# Mutating a minibinder against the twitching motility protein PilH

Target, bacterial PilH: MANLLIVEDSATDREYLLDMLRKAGHSTLVAASGGEGVEVARSQCPDLIFMDIVMEGGDGYLAIRALREDPATARIPVVVVSSKNQKADKMWAQLQGAKGYVVKPANAEVVLGYVDSLAGRPSP

Starting binder, 64 residues: MTREDLRAIIERDIAFLERHGYEGARVVAPVIEFLEERVEGDEELERLYRRMREISERWLRAAQ

The predicted pose of the binder on its target:
Amino acid sequence: MANLLIVEDSATDREYLLDMLRKAGHSTLVAASGGEGVEVARSQCPDLIFMDIVMEGGDGYLAIRALREDPATARIPVVVVSSKNQKADKMWAQLQGAKGYVVKPANAEVVLGYVDSLAGRPSP
Amino acid sequence: MTREDLRAIIERDIAFLERHGYEGARVVAPVIEFLEERVEGDEELERLYRRMREISERWLRAAQ
């Protein structure tokens, strides 16, 4: 069981991820914007953040940078969630410090794989 | 990475810089560093890279 933050402004996309993660036995937190996501991460210290970078206002990557700049949240792994699937999009996310990339519609095996590998359980 | 992949990254940096100004310049800095040696030898990519650098540096200077 991990405590997972989902940052997504689309209610449909958010509920899809929530349902998947809750069915797998994880607890979940939600935010509808990058700014809200940063505040929740600071106060609740989740084990892993799924960050949708295609949100109104374009603030997902600004949020990733804010999380990395604050020692309280800098160690929390961030996995980008996005409908964009080009190599350039994935490389750009990696260069921003993302630890994973999930292309929408989210595949449960991919999502849960990141939870298993990143959420508070270092893999040797 | 292909030439088209590198162009797409540079164009995304430029768009991000234009949209977010100084905060955008902070976000794209590691991408600019990644690109520096990867555009060498390609005249068009070097030109786009210089434009990206000029926009980024302008924002960073304005914030001083």

The site on PilH is mostly helical. Tyr61, Leu62, Met91, Trp92 and Leu95 offer hydrophobic surface, with the small Ala88 and a loop residue, Gly58, nearby. Arg65, Glu69, Lys87, Asp89 and Gln96 supply charges and hydrogen-bonding groups. The binder meets this site with two helices, the first carrying Ile9, Arg12, Asp13, Phe16 and His20, and the second Arg26, Val27, Val31 and Phe34.

All structures and outcomes here come from computation, and none has been measured. Each mutant is made from, and compared with, the best design so far, called the baseline.

## Phe16Asp/Arg19Leu

With Phe16Asp/Arg19Leu, the binder is expected to bind less tightly. In the baseline, Phe16 rests against the target's Tyr61, Leu62 and Trp92, while Arg19 lies on its Gly57. The mutant cannot be placed reliably, so its contacts are unknown. A short carboxylate is plausibly a poor substitute for a ring on this hydrophobic patch, although either mutation could be responsible.

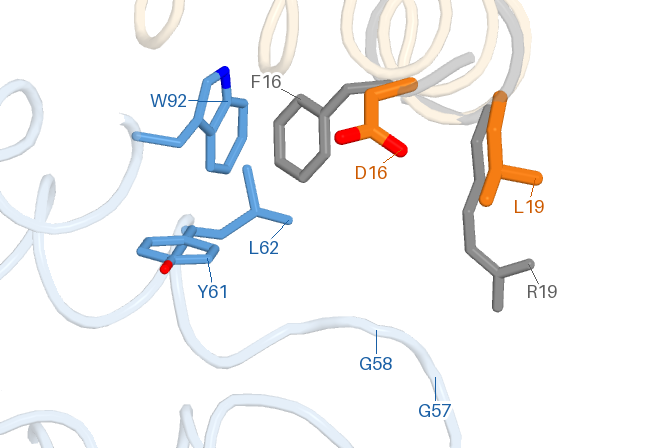
Phe16Asp/Arg19Leu laid onto the baseline pose near Gly57, Tyr61, Leu62 and Trp92, with old side chains gray, new ones orange and target residues blue. In every panel, a dashed line is a polar contact in that particular model; the description keeps to bonds found in a majority of the models.

## Arg26Met/Phe34Tyr

Arg26Met/Phe34Tyr appears, in the prediction, to impair binding. The binder's Arg26 forms a salt bridge with the target's Glu69, despite the like charge of Arg65 close by, and Phe34 touches the target's Met91 and Leu95. Methionine cannot form that bridge, and tyrosine adds a hydroxyl to the ring. With no dependable model of the complex, the two effects cannot be separated.

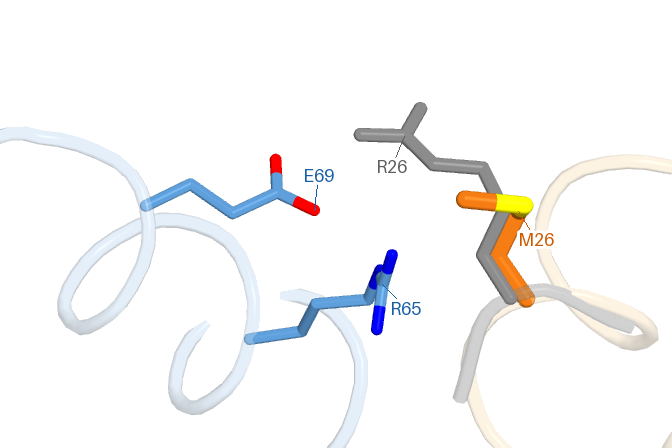
Arg26Met beside the target's Arg65 and Glu69.

## Asp13Trp

Binding is next examined for Asp13Trp, and the predicted result is a large loss relative to the baseline. Asp13, on the first helix, hydrogen bonds to the target's Trp92. The mutant's position on the target is uncertain, but a bulky indole probably cannot fit where a short side chain meets Trp92.

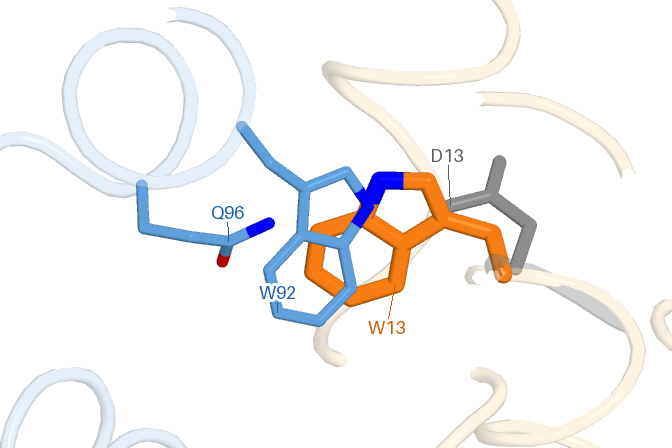
Asp13Trp laid onto the baseline pose, with the target's Trp92 and Gln96.

## Ala8Lys

For mutant Ala8Lys, computed affinity roughly matches the baseline. Ala8 only grazes the target's Ala88, whereas the longer lysine reaches its Gln86, lying against it and forming a hydrogen bond. Such a bond at the edge of a site competes with water, which may be why it adds so little. The mutation is not kept.

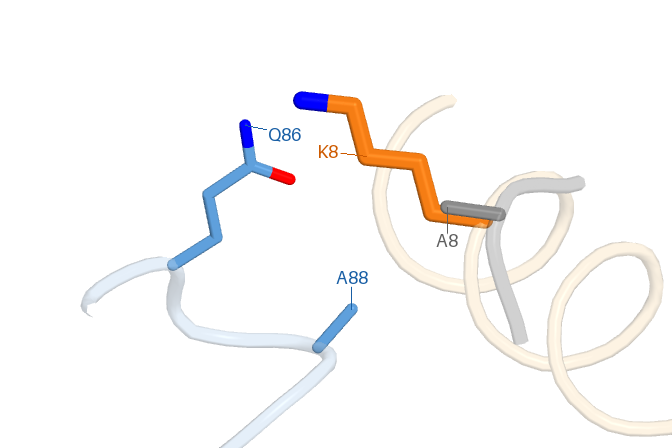
Ala8Lys with the target's Gln86 and Ala88.

## Arg26Tyr/Val27Glu

The bottom line on Arg26Tyr/Val27Glu is much poorer predicted binding. The binder's Val27 nestles against the target's Tyr61, Leu62 and Arg65, and its backbone hydrogen bonds to Gln96. Glutamate would bring a charge into this largely hydrophobic spot, while tyrosine at 26 gives up the salt bridge to the target's Glu69. Both are plausible costs, but there is no trustworthy pose to confirm either.

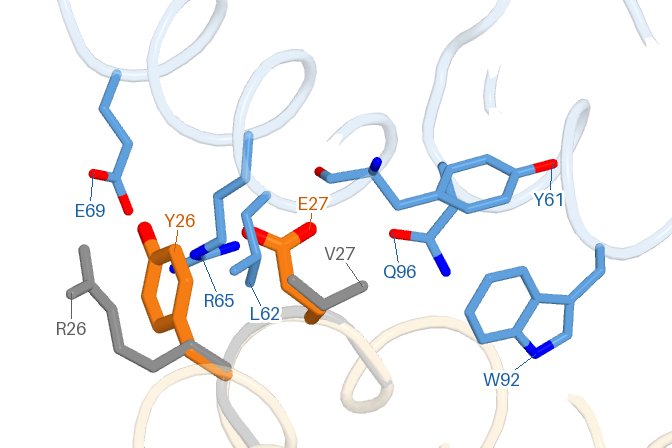
Arg26Tyr/Val27Glu laid onto the baseline pose, around the target's Tyr61, Leu62, Arg65 and Glu69.

## Ile9Leu

With Ile9Leu, the binder is expected to bind more tightly. Isoleucine touches the target's Ala88 and Met91; leucine keeps Met91 and reaches Trp92 instead, while the binder's Arg12 picks up Ala88. The two side chains are isomers, so the gain probably comes from shape: leucine branches one carbon farther from the backbone and also suits a helix better. This mutant becomes the baseline.

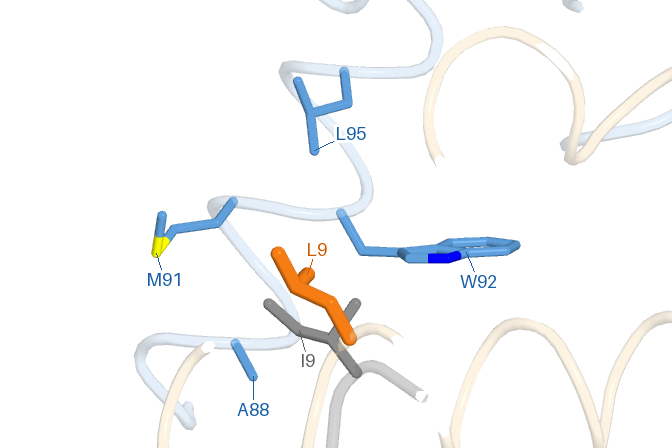
Ile9Leu among the target's Ala88, Met91, Trp92 and Leu95.

## Val27Met

Val27Met appears to impair modelled binding severely. Methionine retains valine's contacts and adds packing against the target's Gln96, and the binder's Phe34 gains contact with Met91. On the first helix, however, Asp5 loses its salt bridge to the target's Lys87 and Arg12 leaves Ala88. The longer side chain may shift the whole binder, so that a snug local fit is paid for elsewhere.

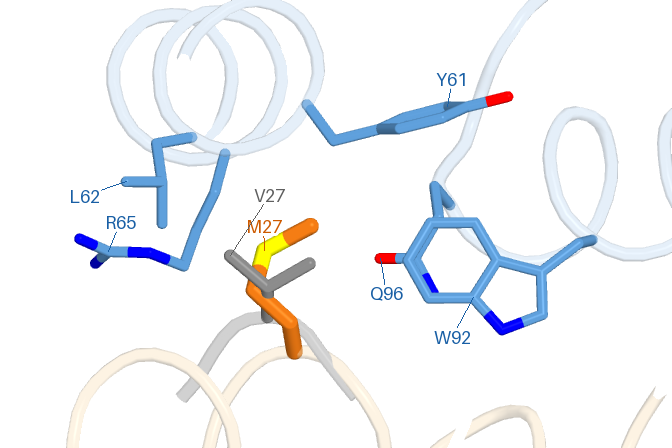
Val27Met with the target's Tyr61, Leu62, Arg65, Trp92 and Gln96.

## Arg26Lys/Val27Met

When binding is examined for Arg26Lys/Val27Met, the prediction is a loss relative to the baseline. Lys26 stays near the target's Arg65 but does not bridge to Glu69, and Met27 trades Arg65 for Trp92. The same first-helix contacts disappear as with Val27Met alone, and the binder's Phe16 also leaves Leu62. The setback is nevertheless smaller than for methionine alone, which the contacts do not readily explain.

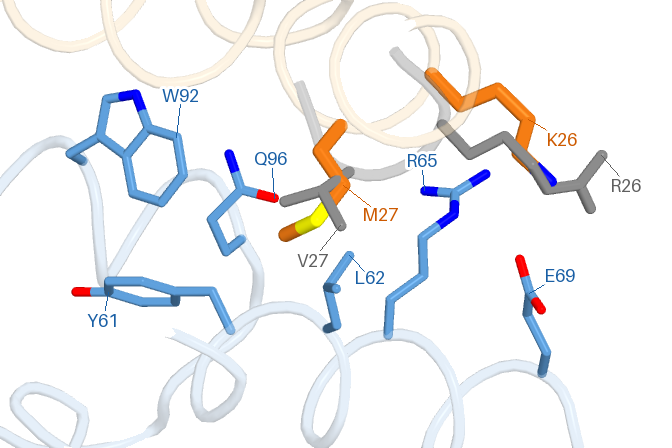
Arg26Lys/Val27Met near the target's Tyr61, Leu62, Arg65, Glu69 and Trp92.

## Arg12Met/Phe34Tyr

For mutant Arg12Met/Phe34Tyr, predicted affinity rises above the baseline. Arg12 has a hydrogen bond to the target's Gln86 and a salt bridge to Asp89. Methionine gives up both and lies against Ala88, Asp89 and Trp92. Tyr34 touches the target's Met91 and Leu95, where phenylalanine in this baseline reaches only Leu95. The bridge from the binder's Asp5 to Lys87 also goes.

Better nonpolar packing seems to outweigh the lost polar interactions, though neither mutation can be credited alone. Both are carried forward.

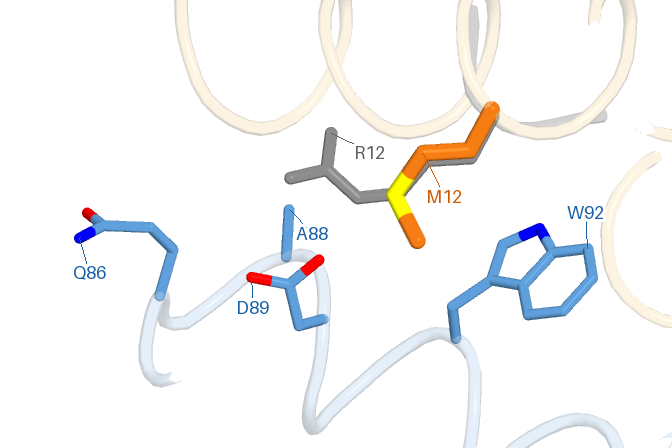
Arg12Met with the target's Gln86, Ala88, Asp89 and Trp92.

## Asp5Glu

The bottom line on Asp5Glu is that predicted binding is essentially unaffected. Either acid on the binder leans against the target's Lys87, and the extra methylene does not restore a salt bridge. Asp5 stays.

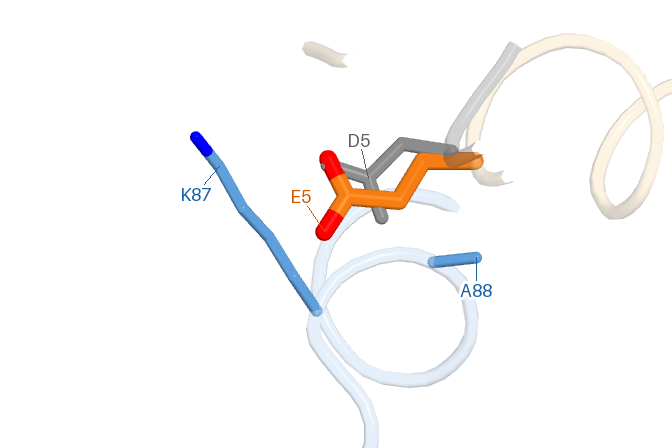
Asp5Glu beside the target's Lys87 and Ala88.

## His20Val

With His20Val, the binder is expected to bind far less tightly. Valine still touches the target's Leu62, as histidine does, but the binder's Phe16 loses Leu62 and its Val27 loses Arg65. A ring at position 20 may help seat both helices in a way that a short, branched side chain cannot.

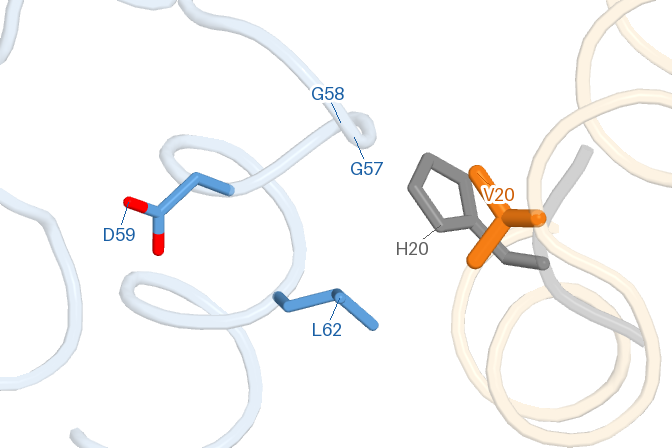
His20Val near the target's Gly57, Gly58, Asp59 and Leu62.

## Asp13Gly/Arg26Lys/Val27Met

Asp13Gly/Arg26Lys/Val27Met appears to improve predicted binding. Gly13 surrenders the hydrogen bond to the target's Trp92 and hardly meets that residue. Lys26 keeps the packing on Arg65 and the salt bridge to Glu69. Met27 spreads across Tyr61, Leu62, Trp92 and Gln96, preserving the backbone hydrogen bond to Gln96. Elsewhere, the binder's Met1 takes up Ala88 as Leu9 leaves it, and Phe16 loses Leu62.

The Lys26/Met27 pair was unfavorable earlier, so its context matters. Removing the side chain at 13 may make room for methionine around the target's Trp92, but Met12 and Tyr34 have also arrived since then, so glycine's role is not isolated. All three mutations enter the baseline.

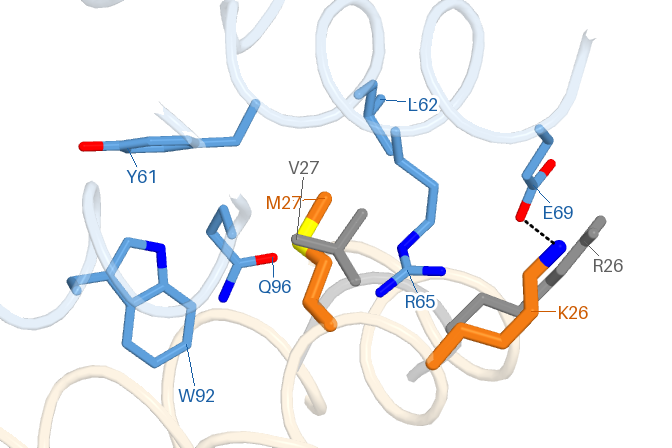
Arg26Lys and Val27Met with the target's Tyr61, Leu62, Arg65, Glu69, Trp92 and Gln96.

## His20Phe/Lys26Gln

Binding is examined for His20Phe/Lys26Gln, and the computed result is near parity with the baseline. Phe20 rests on the target's Leu62 as histidine does, consistent with a preference for a ring there. Gln26 exchanges the Glu69 salt bridge for a hydrogen bond to the target's Arg65, against which it still packs. The bridge thus seems replaceable, unless one mutation masks the other. Neither is kept.

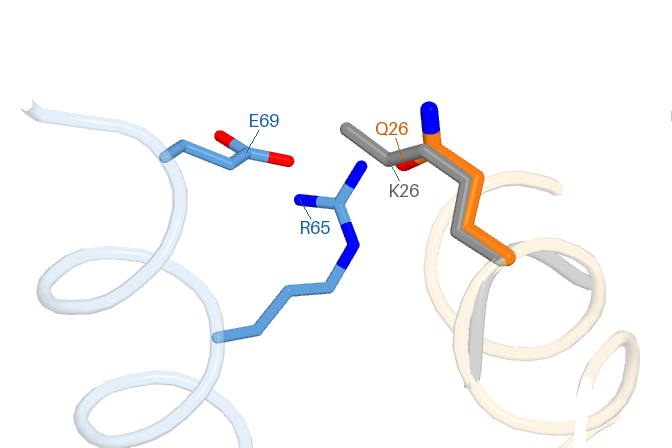
Lys26Gln between the target's Arg65 and Glu69.

## Met1Leu/Arg3Lys/Phe16Lys

For mutant Met1Leu/Arg3Lys/Phe16Lys, modelled affinity stays about level with the baseline. Leu1 holds the target's Lys87 and Met91 but not Ala88, and position 3 has no lasting contact in either form. Lys16 leaves Tyr61, remains on Trp92 and forms a salt bridge with the target's Asp59. The binder's His20 gains a hydrogen bond to Asp59 and Leu9 adds Ala88 and Met91, while Met27 loses its packing on Gln96. Gains and losses apparently cancel, and the baseline is unchanged.

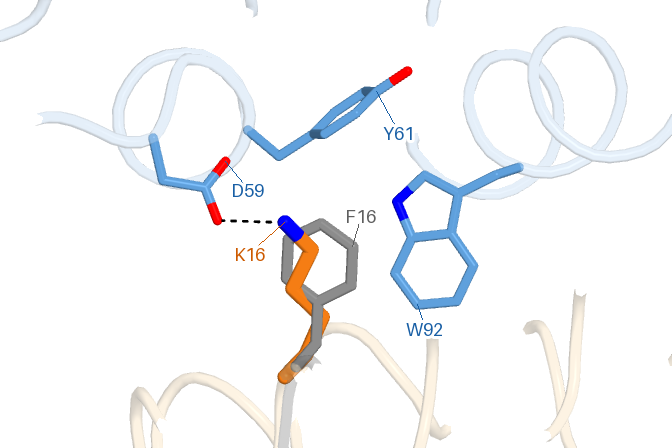
Phe16Lys with the target's Asp59, Tyr61 and Trp92.

## Leu9Ile/Lys26Asp

The bottom line on Leu9Ile/Lys26Asp is a steep fall in predicted binding. Ile9 withdraws from the target's Trp92 to Ala88 and Met91, undoing an earlier favorable mutation. Asp26 forms a salt bridge with the target's Arg65 but sits near the like charge of Glu69. Reversing the charge here exchanges one partner for another and brings a new repulsion. Both mutations may contribute.

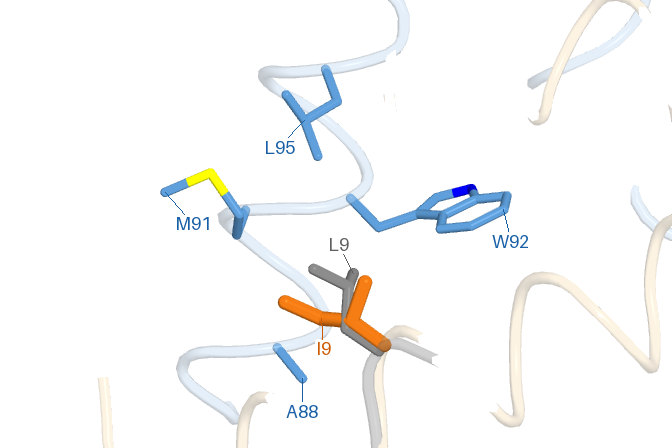
Leu9Ile among the target's Ala88, Met91, Trp92 and Leu95.

## Met12Glu/Lys26Ala

With Met12Glu/Lys26Ala, the binder is expected to bind much less tightly. Glu12 stays on the target's Trp92 but loses Ala88 and places a negative charge beside Asp89. Ala26 is too short to reach Glu69 and only brushes Arg65; unlike glutamine, it offers no substitute hydrogen bond. Repulsion on one helix and lost contact on the other could each explain the decline.

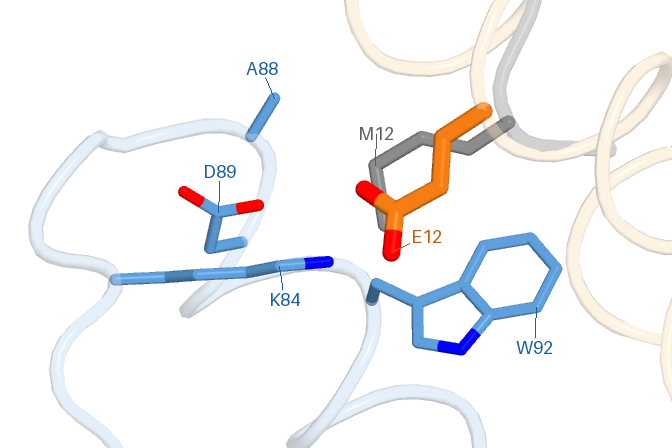
Met12Glu near the target's Lys84, Ala88, Asp89 and Trp92.

## Val28Ile

Val28Ile appears to weaken computed binding. The added carbon turns a glancing contact with the target's Trp92 into real packing, and the binder's Met12 gains Asp89. However, Lys26 loses its bridge to Glu69 and Met27 its packing on Gln96. Extra bulk against Trp92 probably nudges the second helix out of place.

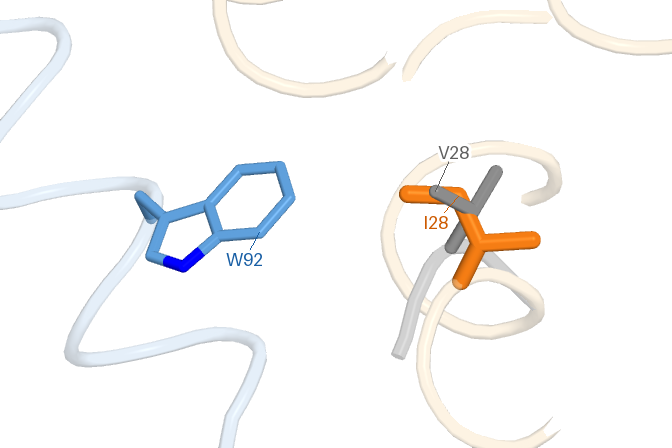
Val28Ile against the target's Trp92.

## Phe16Leu/Glu23Gly

When binding is examined for Phe16Leu/Glu23Gly, the predicted result is a large loss. Leu16 keeps the target's Trp92 but not Tyr61, and Gly23 all but abandons the packing that Glu23 makes on Leu62. The binder's Met12 also loses Ala88, which Leu9 picks up, and Met27 no longer packs on Gln96. The Lys16 mutant left Tyr61 without overall harm, so that loss is an unlikely sole cause. Glycine may uncover Leu62 and loosen the second helix, but its effect is not isolated.

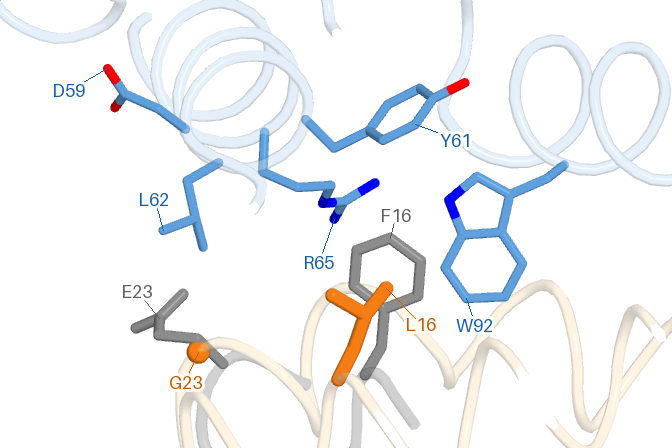
Phe16Leu/Glu23Gly with the target's Asp59, Tyr61, Leu62, Arg65 and Trp92.

## Met12Lys/Phe16His

For mutant Met12Lys/Phe16His, predicted affinity is about equal to the baseline. Lys12 gives up the target's Ala88, stays on Trp92 and bridges to Asp89, although the like charge of Lys84 is near. His16 keeps Trp92 and leaves Tyr61. The new salt bridge may offset the reduced packing, and the contrast with the Glu12 mutant suggests that this spot accepts positive charge more readily than negative. Neither mutation is kept.

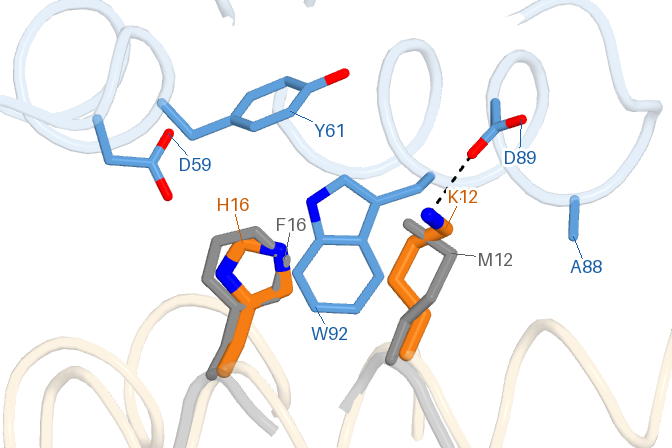
Met12Lys/Phe16His with the target's Asp59, Tyr61, Ala88, Asp89 and Trp92.

## The resulting design

The best design overall carries Ile9Leu/Arg12Met/Asp13Gly/Arg26Lys/Val27Met/Phe34Tyr. It is predicted to bind far better than the starting binder, and its interface is modelled with confidence.

Final binder: MTREDLRALIEMGIAFLERHGYEGAKMVAPVIEYLEERVEGDEELERLYRRMREISERWLRAAQ

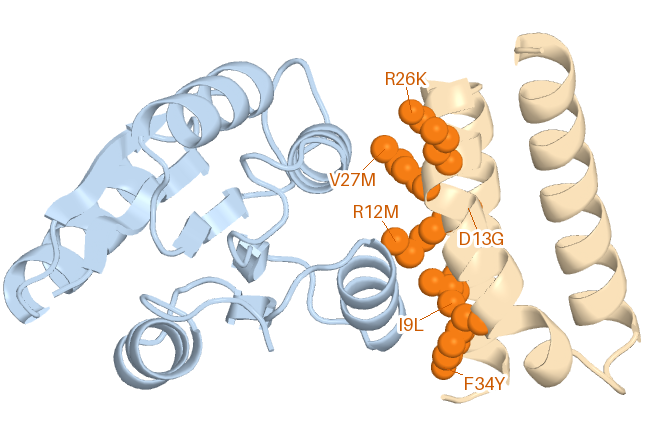
The whole final complex, with the target pale blue, the binder pale orange and the side chains that differ from the start as orange spheres.

## What PilH wants from a binder

The predictions favor close, mostly nonpolar packing around the target's Trp92, supplied by the binder's Leu9, Met12, Phe16, Met27 and Val31. Leucine is preferred to isoleucine at 9. Methionine at 27 also covers Tyr61, Leu62 and Gln96, but is favored only in the design that has Met12, Gly13, Lys26 and Tyr34. Alongside other mutations, lysine is tolerated at 12, and lysine or histidine at 16.

Around this core, the models favor a ring at binder position 20 and a side chain such as Glu23 against the target's Leu62. Tyr34 covers Met91 and Leu95, and Met1 rests on Lys87, Ala88 and Met91. Position 26 suits a long polar side chain: lysine pairing with Glu69, or glutamine bonding to Arg65.

The predictions disfavor added bulk at binder positions 13 and 28, and valine at 20. Acids at 12, 16, 26 and 27 are also best avoided, though each was seen only alongside another mutation. An extra contact is no guarantee of a predicted gain, since what seems to count is whether both helices remain well seated on the target.